A nanobody against a GNAT-family acetyltransferase from Nakamurella

The surface this nanobody covers on its target, a predicted GNAT-superfamily acetyltransferase from Nakamurella, centers on a helical stretch near the C-terminus. Prolines, valines and a tyrosine form a largely nonpolar patch there, bordered by charged side chains and neighboring strands and loops.

Target sequence: MLWSTTQSHPDAARRTIRDPLRAALSPGCVTIPDMTGSKGEHVIEHLEAQRRFRLSVDGAEAAVLDYLERPGVRDVTHTYADPRFRGTGAASELVQRVFDDTRARGLKIVPSCPYIPVWVSRHPDEKDLIAR

Starting nanobody: QVQLQESGGGLVQPGGSLRLSCAASGRTSEKMAVSWFRQAPGKEREFVAVAEYSGSSIFYADSVQGRFTVSRDDAKNTVYLQMNSLKPEDTAVYYCAIVPSAFRVSFEHYWGQGTQVTVSA

Predicted complex (target, then binder):
């Protein structure tokens, strides 16, 4: 019987789902998903060479945002949210990250995609990031 | 599929008013947010105003704040842009775009054909 020496017990952070088939081979260790409010692993990637932000949930693409780069601004041209993730906040989470990243870089947003003004109407504190 | 028709454009003197309409047809029986954009000759398209389908969230570009008002008539499936105190800088082709409700579908972007507004100095 082989004993795993991995002793990491992340009990206050994001949940990680372990392979259930492997759990059947390990003595006394079945990892129960963390019950704190988040479901699934959310990963946001900034694919800078492609001028795209992408949010994935447990490896499934939940939302994407495309932009054009111009001096001082990001021109957001396309926003997509997969219907399977509607009601999860995925698109809003992605747009929030895009605004946070854009602000941190000292850039402004040109809202060529009509979804961006809709999102800003619900997040008025972000209005200052919209380019004149 | 959604079909949009803007109307209400025209020639007006500075200080005047116009009311634009954005009528939607097709499978637009769902509630949708409507955005207004404009494009002046030789310039990039710019945001003007947005009204959420709920009517509680309205956002205007700084350049039109206090002069333009968005309203809607759900019975006619039409959104209006009331433009007051018009300036020569408001001269542009005005477009509406529909953003489907986040309740049910992926975000689709539908544009109308545009309506010309000319404010002659």
């Amino acid at each position: 019987m082989l004993w795993s020496t991995t002793q990491s017990h992340p009990d206050a952070a994001r949940r990680t789902i372990r392979d259930p088939l492997r759990a059947a081979l390990s003595p006394g260790c079945v990892t129960i998903p963390d019950m704190t409010g988040s479901k699934g692993e959310h990963v946001i990637e900034h694919l800078e060479a492609q001028r795209r932000f992408r949010l994935s949930v447990d490896g499934a693409e939940a939302a994407v945002l495309d932009y054009l780069e111009r001096p001082g601004v990001r021109d957001v041209t396309h926003t997509y949210a997969d219907p399977r993730f509607r009601g999860t906040g995925a698109a809003s989470e992605l747009v929030q990250r895009v605004f946070d990243d854009t602000r941190a870089r000292g850039l402004k947003i040109v809202p060529s995609c009509p979804y961006i003004p809709v999102w800003v109407s619900r997040h008025p504190d972000e209005k200052d990031l919209i380019a004149r | 599929q959604v079909q949009l028709q803007e109307s209400g454009g025209g020639l007006v003197q500075p200080g005047g008013s116009l009311r634009l309409s954005c009528a939607a047809s097709g499978r637009t029986s769902e509630k949708m947010a409507v955005s207004w954009f404009r494009q002046a000759p030789g310039k990039e398209r710019e945001f003007v105003a947005v009204a959420e389908y709920s009517g509680s969230s309205i956002f205007y570009a700084d350049s039109v704040q206090g002069r333009f008002t968005v309203s809607r008539d759900d019975a006619k499936n039409t959104v209006y842009l009331q433009m007051n105190s018009l300036k020569p800088e408001d001269t542009a082709v005005y477009y509406c775009a529909i953003v489907p409700s986040a309740f049910r579908v992926s975000f689709e972007h539908y544009w109308g054909q545009g309506t010309q507004v000319t404010v002659s100095a």

Residues are numbered sequentially along each chain, with no antibody numbering scheme. All structures and binding changes described here are computational predictions, not observations.

At the outset, the binder's Phe37, Ala97, Val99, His109 and Trp111 gather around target Pro114, whose backbone accepts a hydrogen bond from binder Ser35. The binder's Phe47 and Val50 cover target Pro117, while its Glu44 and Glu52 form salt bridges with target Arg70 and Arg122, respectively. Each step edits the best design so far, called the parent.

The first step combines A33P, E52W and A102Y, and is predicted to diminish binding sharply. In the parent, Ala33 of CDR1 rests against target Val118, Glu52 of CDR2 pairs with target Arg122, and Ala102 of CDR3 grazes target Arg86. The variant has no reliable docked position. Losing the salt bridge, constraining the backbone with proline and adding two large rings could each contribute.

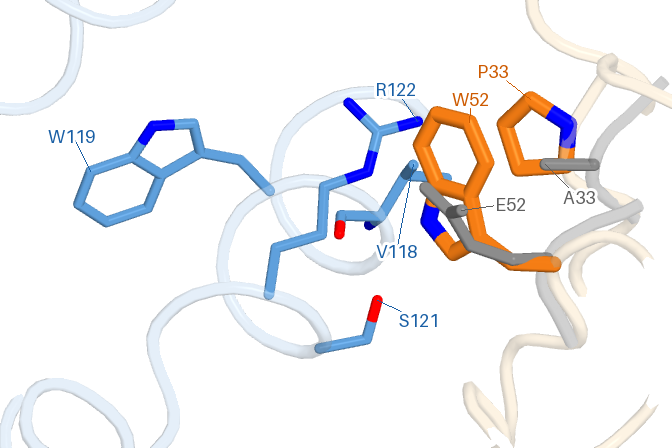
E52W and A33P near target Val118, Trp119, Ser121 and Arg122, with old side chains gray, new ones orange and target residues blue. In every panel, a dashed line is a polar contact in that particular model; the discussion ignores those that don't recur across predictions.

With F107R in CDR3, predicted binding stays about level. The phenylalanine lies against target Ala81, Ala91 and Tyr115. In a shifted pose, the arginine instead forms a salt bridge with target Asp75 and a backbone hydrogen bond with Thr77, but also approaches the like-charged Arg70. Gains and losses appear to cancel, and the parent is kept.

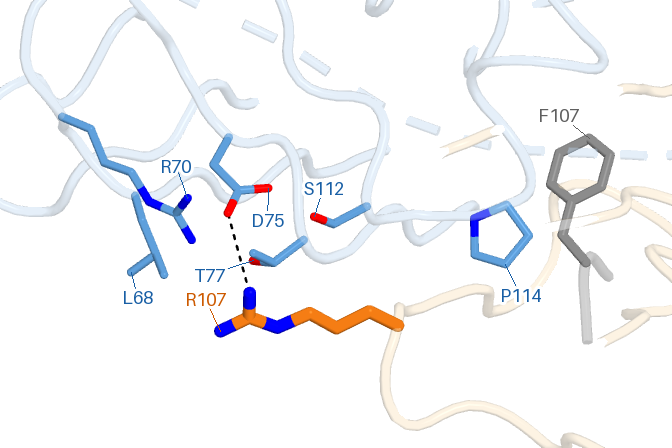
F107R with target Arg70, Asp75, Thr77 and Ser112.

F59G is computed to be strongly unfavorable. The parent's Phe59, in CDR2, spreads across target Val120, Ser121, Lys127 and Ile130, and with glycine in its place no dependable complex emerges. Removing the ring probably uncovers this nonpolar surface, and may also loosen the binder's backbone.

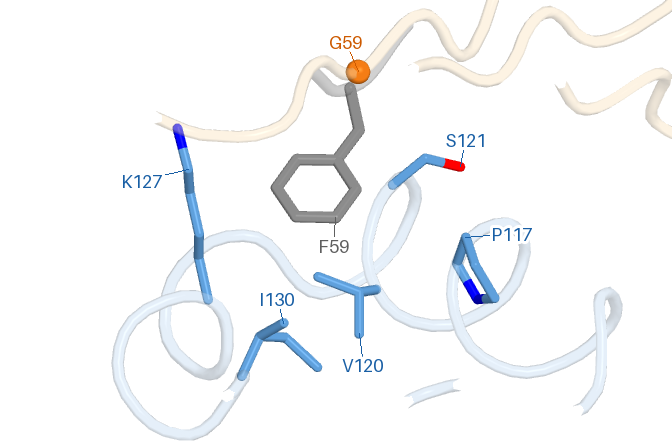
F59G beside target Val120, Ser121, Lys127 and Ile130.

When S35D, F59Y and S106K are made together, the modelled interface deteriorates severely, leaving the binder's placement uncertain. Aspartate at 35 would put a charge, and no ordinary hydrogen-bond donor, where serine meets the backbone carbonyl of target Pro114. Tyrosine adds a hydroxyl to the ring at 59, and lysine replaces a CDR3 serine that only skims target Ala81. The aspartate is a plausible culprit, but its effect is not isolated.

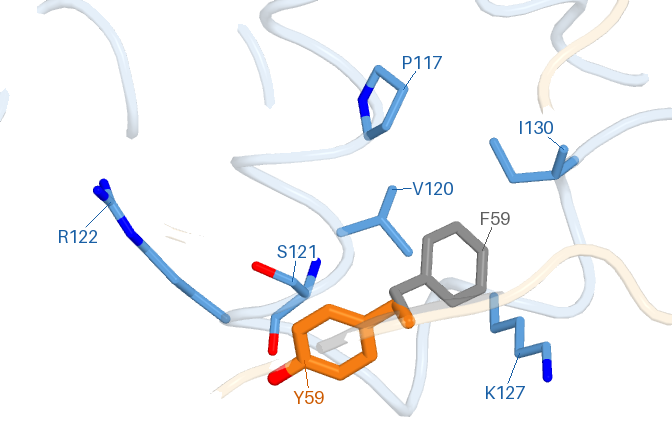
F59Y beside target Pro117, Val120, Lys127 and Ile130.

E52D is predicted to boost binding. Aspartate keeps both the close contact and the salt bridge with target Arg122, using a side chain one carbon shorter. Binder Tyr53 gains contact with target Val118, while binder Phe37 loses its contact with Ser112. The shorter acid may let CDR2 settle closer to the helix. This variant becomes the parent.

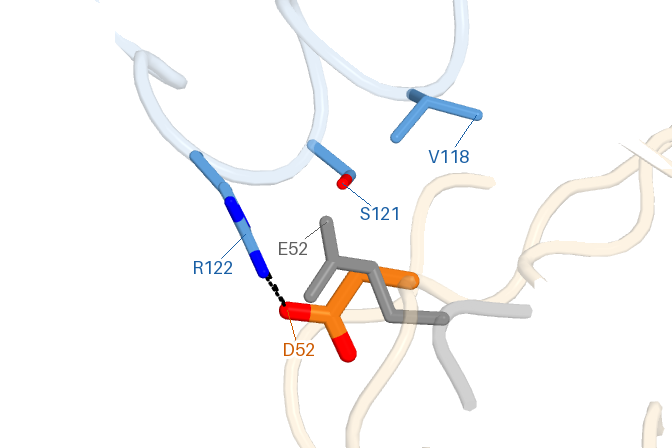
E52D with target Val118, Ser121 and Arg122.

Reversing that charge with D52R gives what is expected to be a much weaker binder. No credible pose is found. An arginine here would face target Arg122, so repulsion and extra bulk probably take the place of the salt bridge.

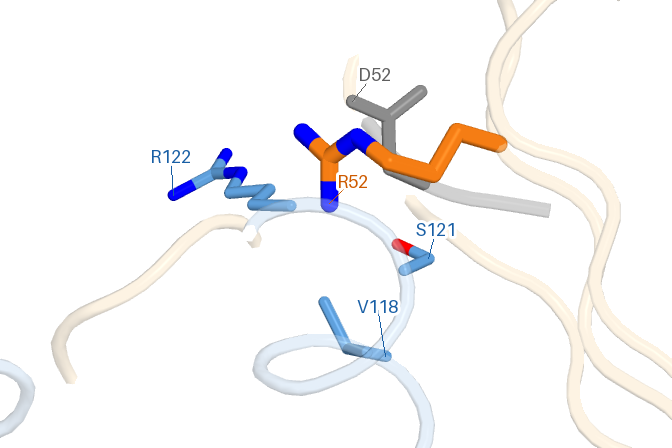
D52R with target Val118, Ser121 and Arg122.

The step joining S35L, F59W and V105I leaves predicted binding essentially unchanged. As the pose shifts, binder Leu35 gives up the serine's hydrogen bond but touches target Pro114, Pro117 and Val118. Binder Trp59 covers much the same patch as phenylalanine, exchanging Ser121 for Pro117, and Ile105 in CDR3 reaches target Thr79 and Ala81. In this combination, nonpolar contact seems to make up for the lost bond. None of these edits is carried forward.

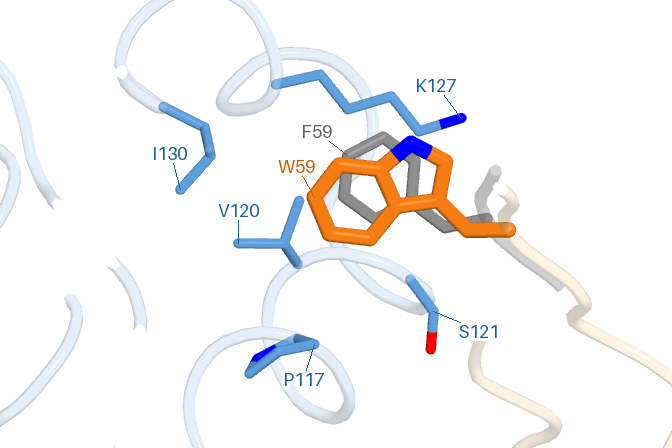
F59W with target Pro117, Val120, Lys127 and Ile130.

The modelled interface deteriorates with Y53R. This CDR2 tyrosine leans on target Val118 and Arg122, whereas arginine, in an altered pose, only brushes Arg122. Binder Phe37 regains target Ser112, but Phe103 loses Arg86. A positive side chain seems a poor substitute for a ring between a valine and another arginine.

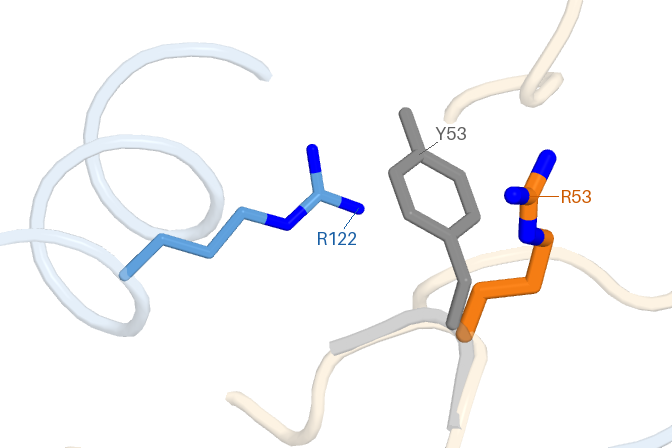
Y53R near target Arg122.

A33F is predicted to diminish binding greatly. The binder's alanine meets target Val118 with just a methyl group, and the phenylalanine variant cannot be placed with confidence. The likely reason is that this part of CDR1 sits too close to the helix to admit a ring.

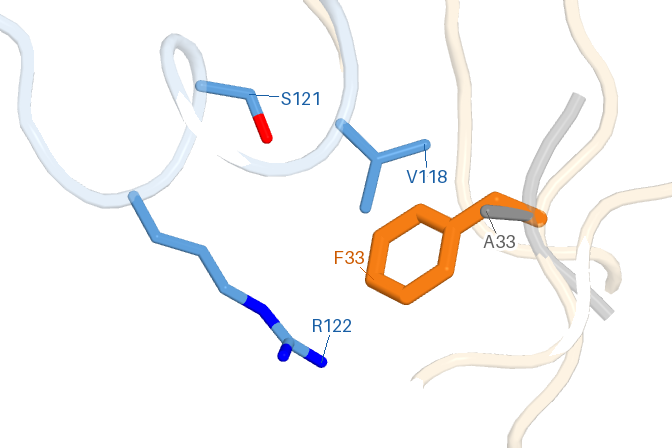
A33F beside target Val118, Ser121 and Arg122.

D52N is computed to be unfavorable. Asparagine has nearly the shape of aspartate but no charge, and the salt bridge to target Arg122 fades to a marginal contact. Taken with the other variants at 52, this suggests that the negative charge itself matters.

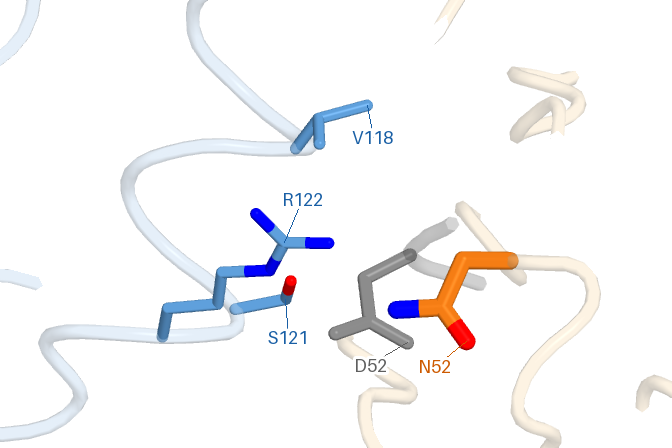
D52N with target Val118, Ser121 and Arg122.

Three CDR3 edits, S101V, F103G and R104G, yield what is expected to be a stronger binder. Position 101 has no stable partner before or after. Binder residue 103 gives up its contacts with target Arg86 and Gly87, but Gly104 forms a backbone-to-backbone hydrogen bond with target Ala81, where the arginine had no lasting contact. The pose shifts and binder Phe37 recovers target Ser112. The glycines may let the loop lie more comfortably, although no edit can be credited alone. All three enter the parent.

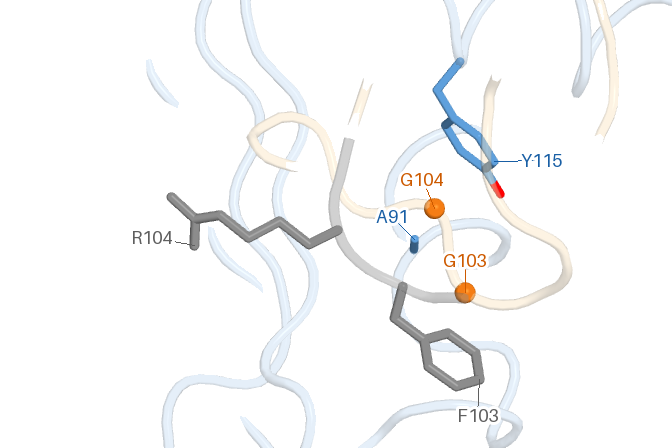
F103G and R104G with target Ala91 and Tyr115.

The modelled interface improves with I58T in CDR2. Isoleucine and threonine both make only glancing contact with target Ser121. The pose moves, but the contacts do not explain the gain. Thr58 is carried forward.

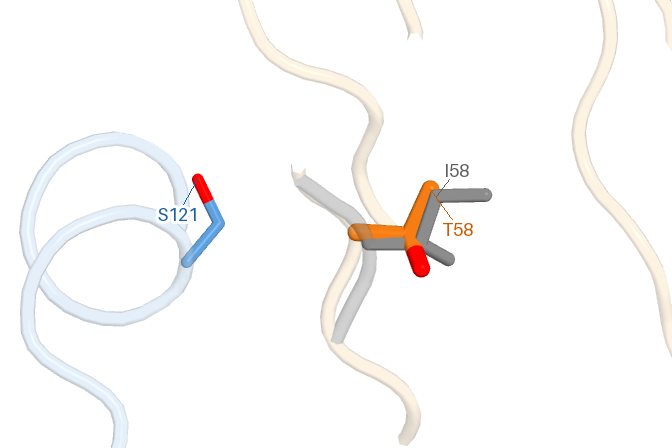
I58T near target Ser121.

For V50M, the computed effect is highly unfavorable. This CDR2 valine touches target Pro117 and Val118, while methionine keeps only Pro117. The binder shifts, losing the hydrogen bond from its Ser35, the close fit of Asp52 against target Arg122 and the contact of Tyr53 with Val118. New salt bridges, from binder Asp62 to target Arg132 and binder Glu108 to target Arg86, do not compensate. The longer side chain probably pries the center of the interface apart.

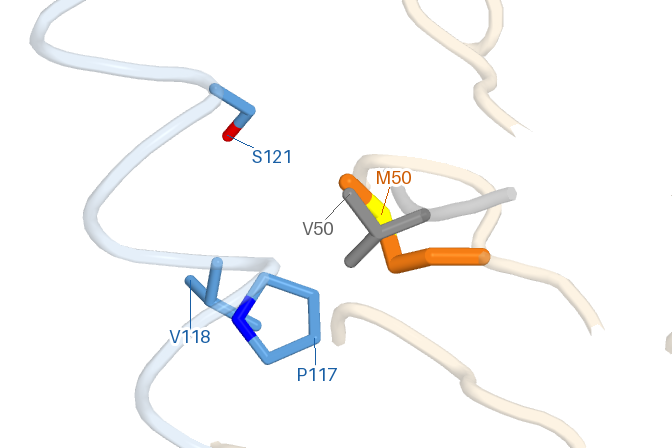
V50M with target Pro117, Val118 and Ser121.

G103E makes little difference to predicted binding. The binder's glycine grazes target Arg86, and after a shift in pose the glutamate grazes Gly87, forming no salt bridge. This CDR3 position appears peripheral, and the parent stands.

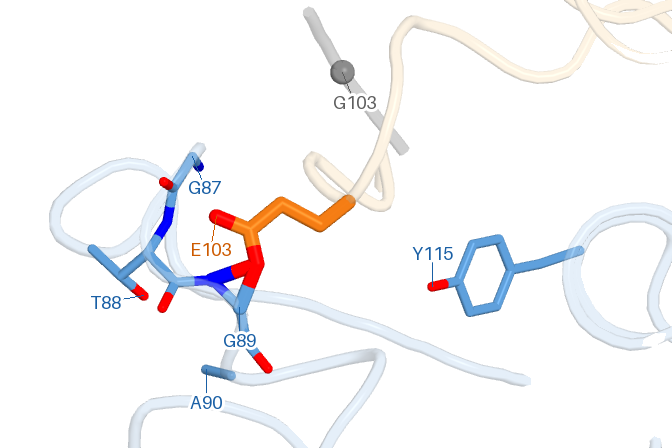
G103E near target Gly87, Thr88, Gly89 and Ala90.

Together, K31D, A102D and V105A are computed to be roughly neutral. Position 31 in CDR1 has no steady partner in either form. Binder residue 102 loses its backbone hydrogen bond to target Arg86, and residue 105 its contact with Tyr115. In the new pose, binder Val101 reaches target Arg122, while Asp52 loses its close fit there and Tyr53 leaves Val118. The contacts do not show why these losses cost so little. The parent is retained.

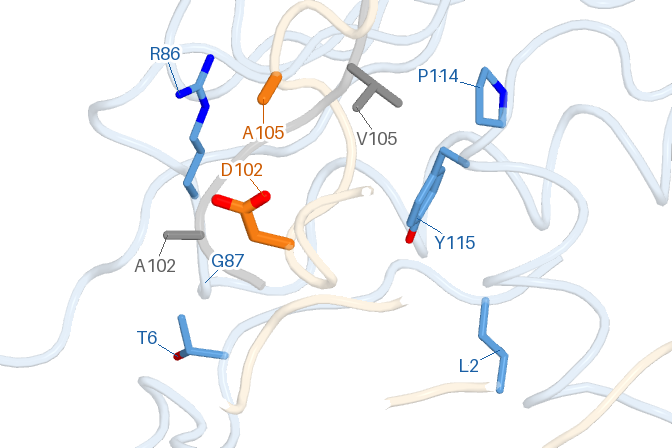
V105A and A102D with target Arg86, Gly87, Pro114 and Tyr115.

Y53W is expected to bind about as well as the parent. Tryptophan keeps the tyrosine's contact with target Val118 and extends to Arg122, and binder Ser35 draws against target Pro114. Either ring seems to serve at this position, and the tyrosine stays.

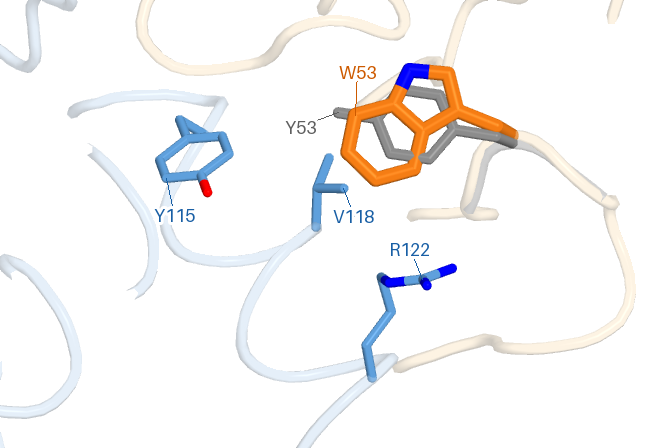
Y53W with target Tyr115, Val118 and Arg122.

The combination of V99E, V101N and Y110D in CDR3 is predicted to diminish binding. Binder Val99 nestles among target Pro114, Tyr115 and Val118. Glutamate loses Pro114, the pose shifts, and the hydrogen bond from binder Ser35 disappears. Positions 101 and 110 have no steady target contacts before or after, so a charge in the nonpolar patch is the likeliest cause, though the other edits could affect the loop's shape.

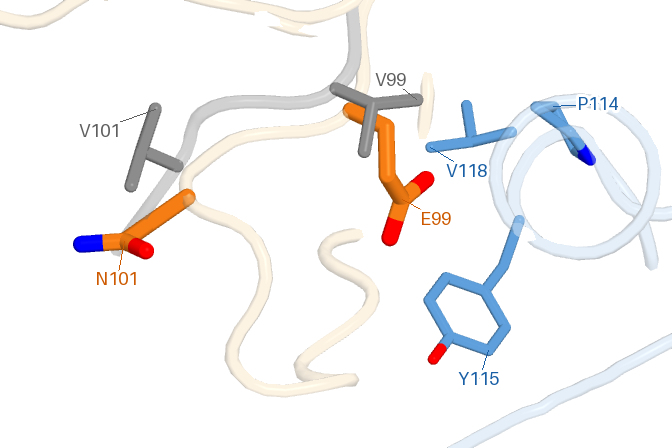
V99E and V101N with target Pro114, Tyr115 and Val118.

Made alone, V105A has no appreciable effect on the modelled interface's quality. The binder's valine touches target Tyr115, whereas alanine merely skims Arg86. The pose shifts and binder Asp62 gains a salt bridge with target Arg132, which may offset the loss. The edit is not adopted.

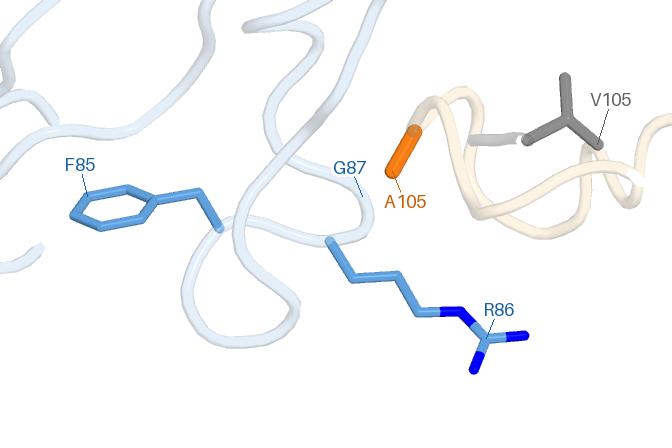
V105A near target Phe85, Arg86 and Gly87.

The best design overall carries E52D, I58T, S101V, F103G and R104G. It is expected to be a far stronger binder than the starting nanobody, and its interface is predicted with confidence.

Final nanobody: QVQLQESGGGLVQPGGSLRLSCAASGRTSEKMAVSWFRQAPGKEREFVAVADYSGSSTFYADSVQGRFTVSRDDAKNTVYLQMNSLKPEDTAVYYCAIVPVAGGVSFEHYWGQGTQVTVSA

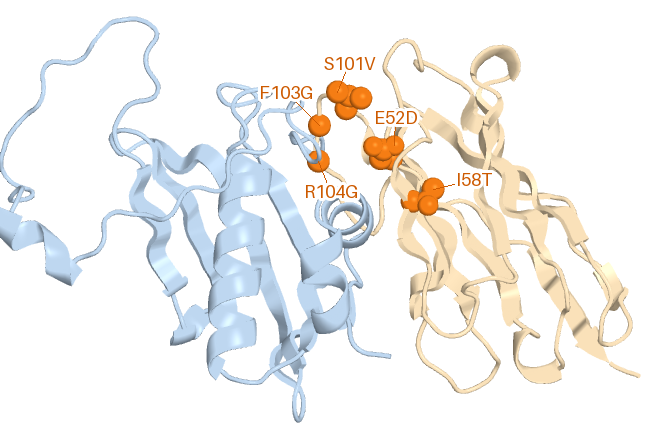
The final complex, with the target pale blue, the binder pale orange and side chains that differ from the start shown as orange spheres.

The predictions favor a binder that fits closely around target Pro114, Tyr115, Pro117 and Val118. The nanobody's Phe37, Phe47, Ala97 and Trp111 line this patch throughout the best designs, though they are never varied. Compact nonpolar residues suit binder positions 33, 50 and, less certainly, 99. Ser35 supplies a hydrogen bond to the target backbone, and leucine is tolerated there in one combination. Along the helix, the predictions favor an acid at binder position 52, preferably aspartate, to pair with target Arg122. They also favor an aromatic ring at 53 against target Val118, and another at 59 over Val120, Lys127 and Ile130.

Binder positions 103, 105 and 107 are more permissive. Val101, Gly103 and Gly104 are favored as a set, and Thr58 for reasons the contacts leave unclear. The changes to avoid, by these predictions, are added bulk at 33 or 50, loss of the ring at 59, loss of the acid at 52, positive charge facing target Arg122 and, probably, acids at 35 or 99. New salt bridges at the rim are not predicted to make up for a disturbed center.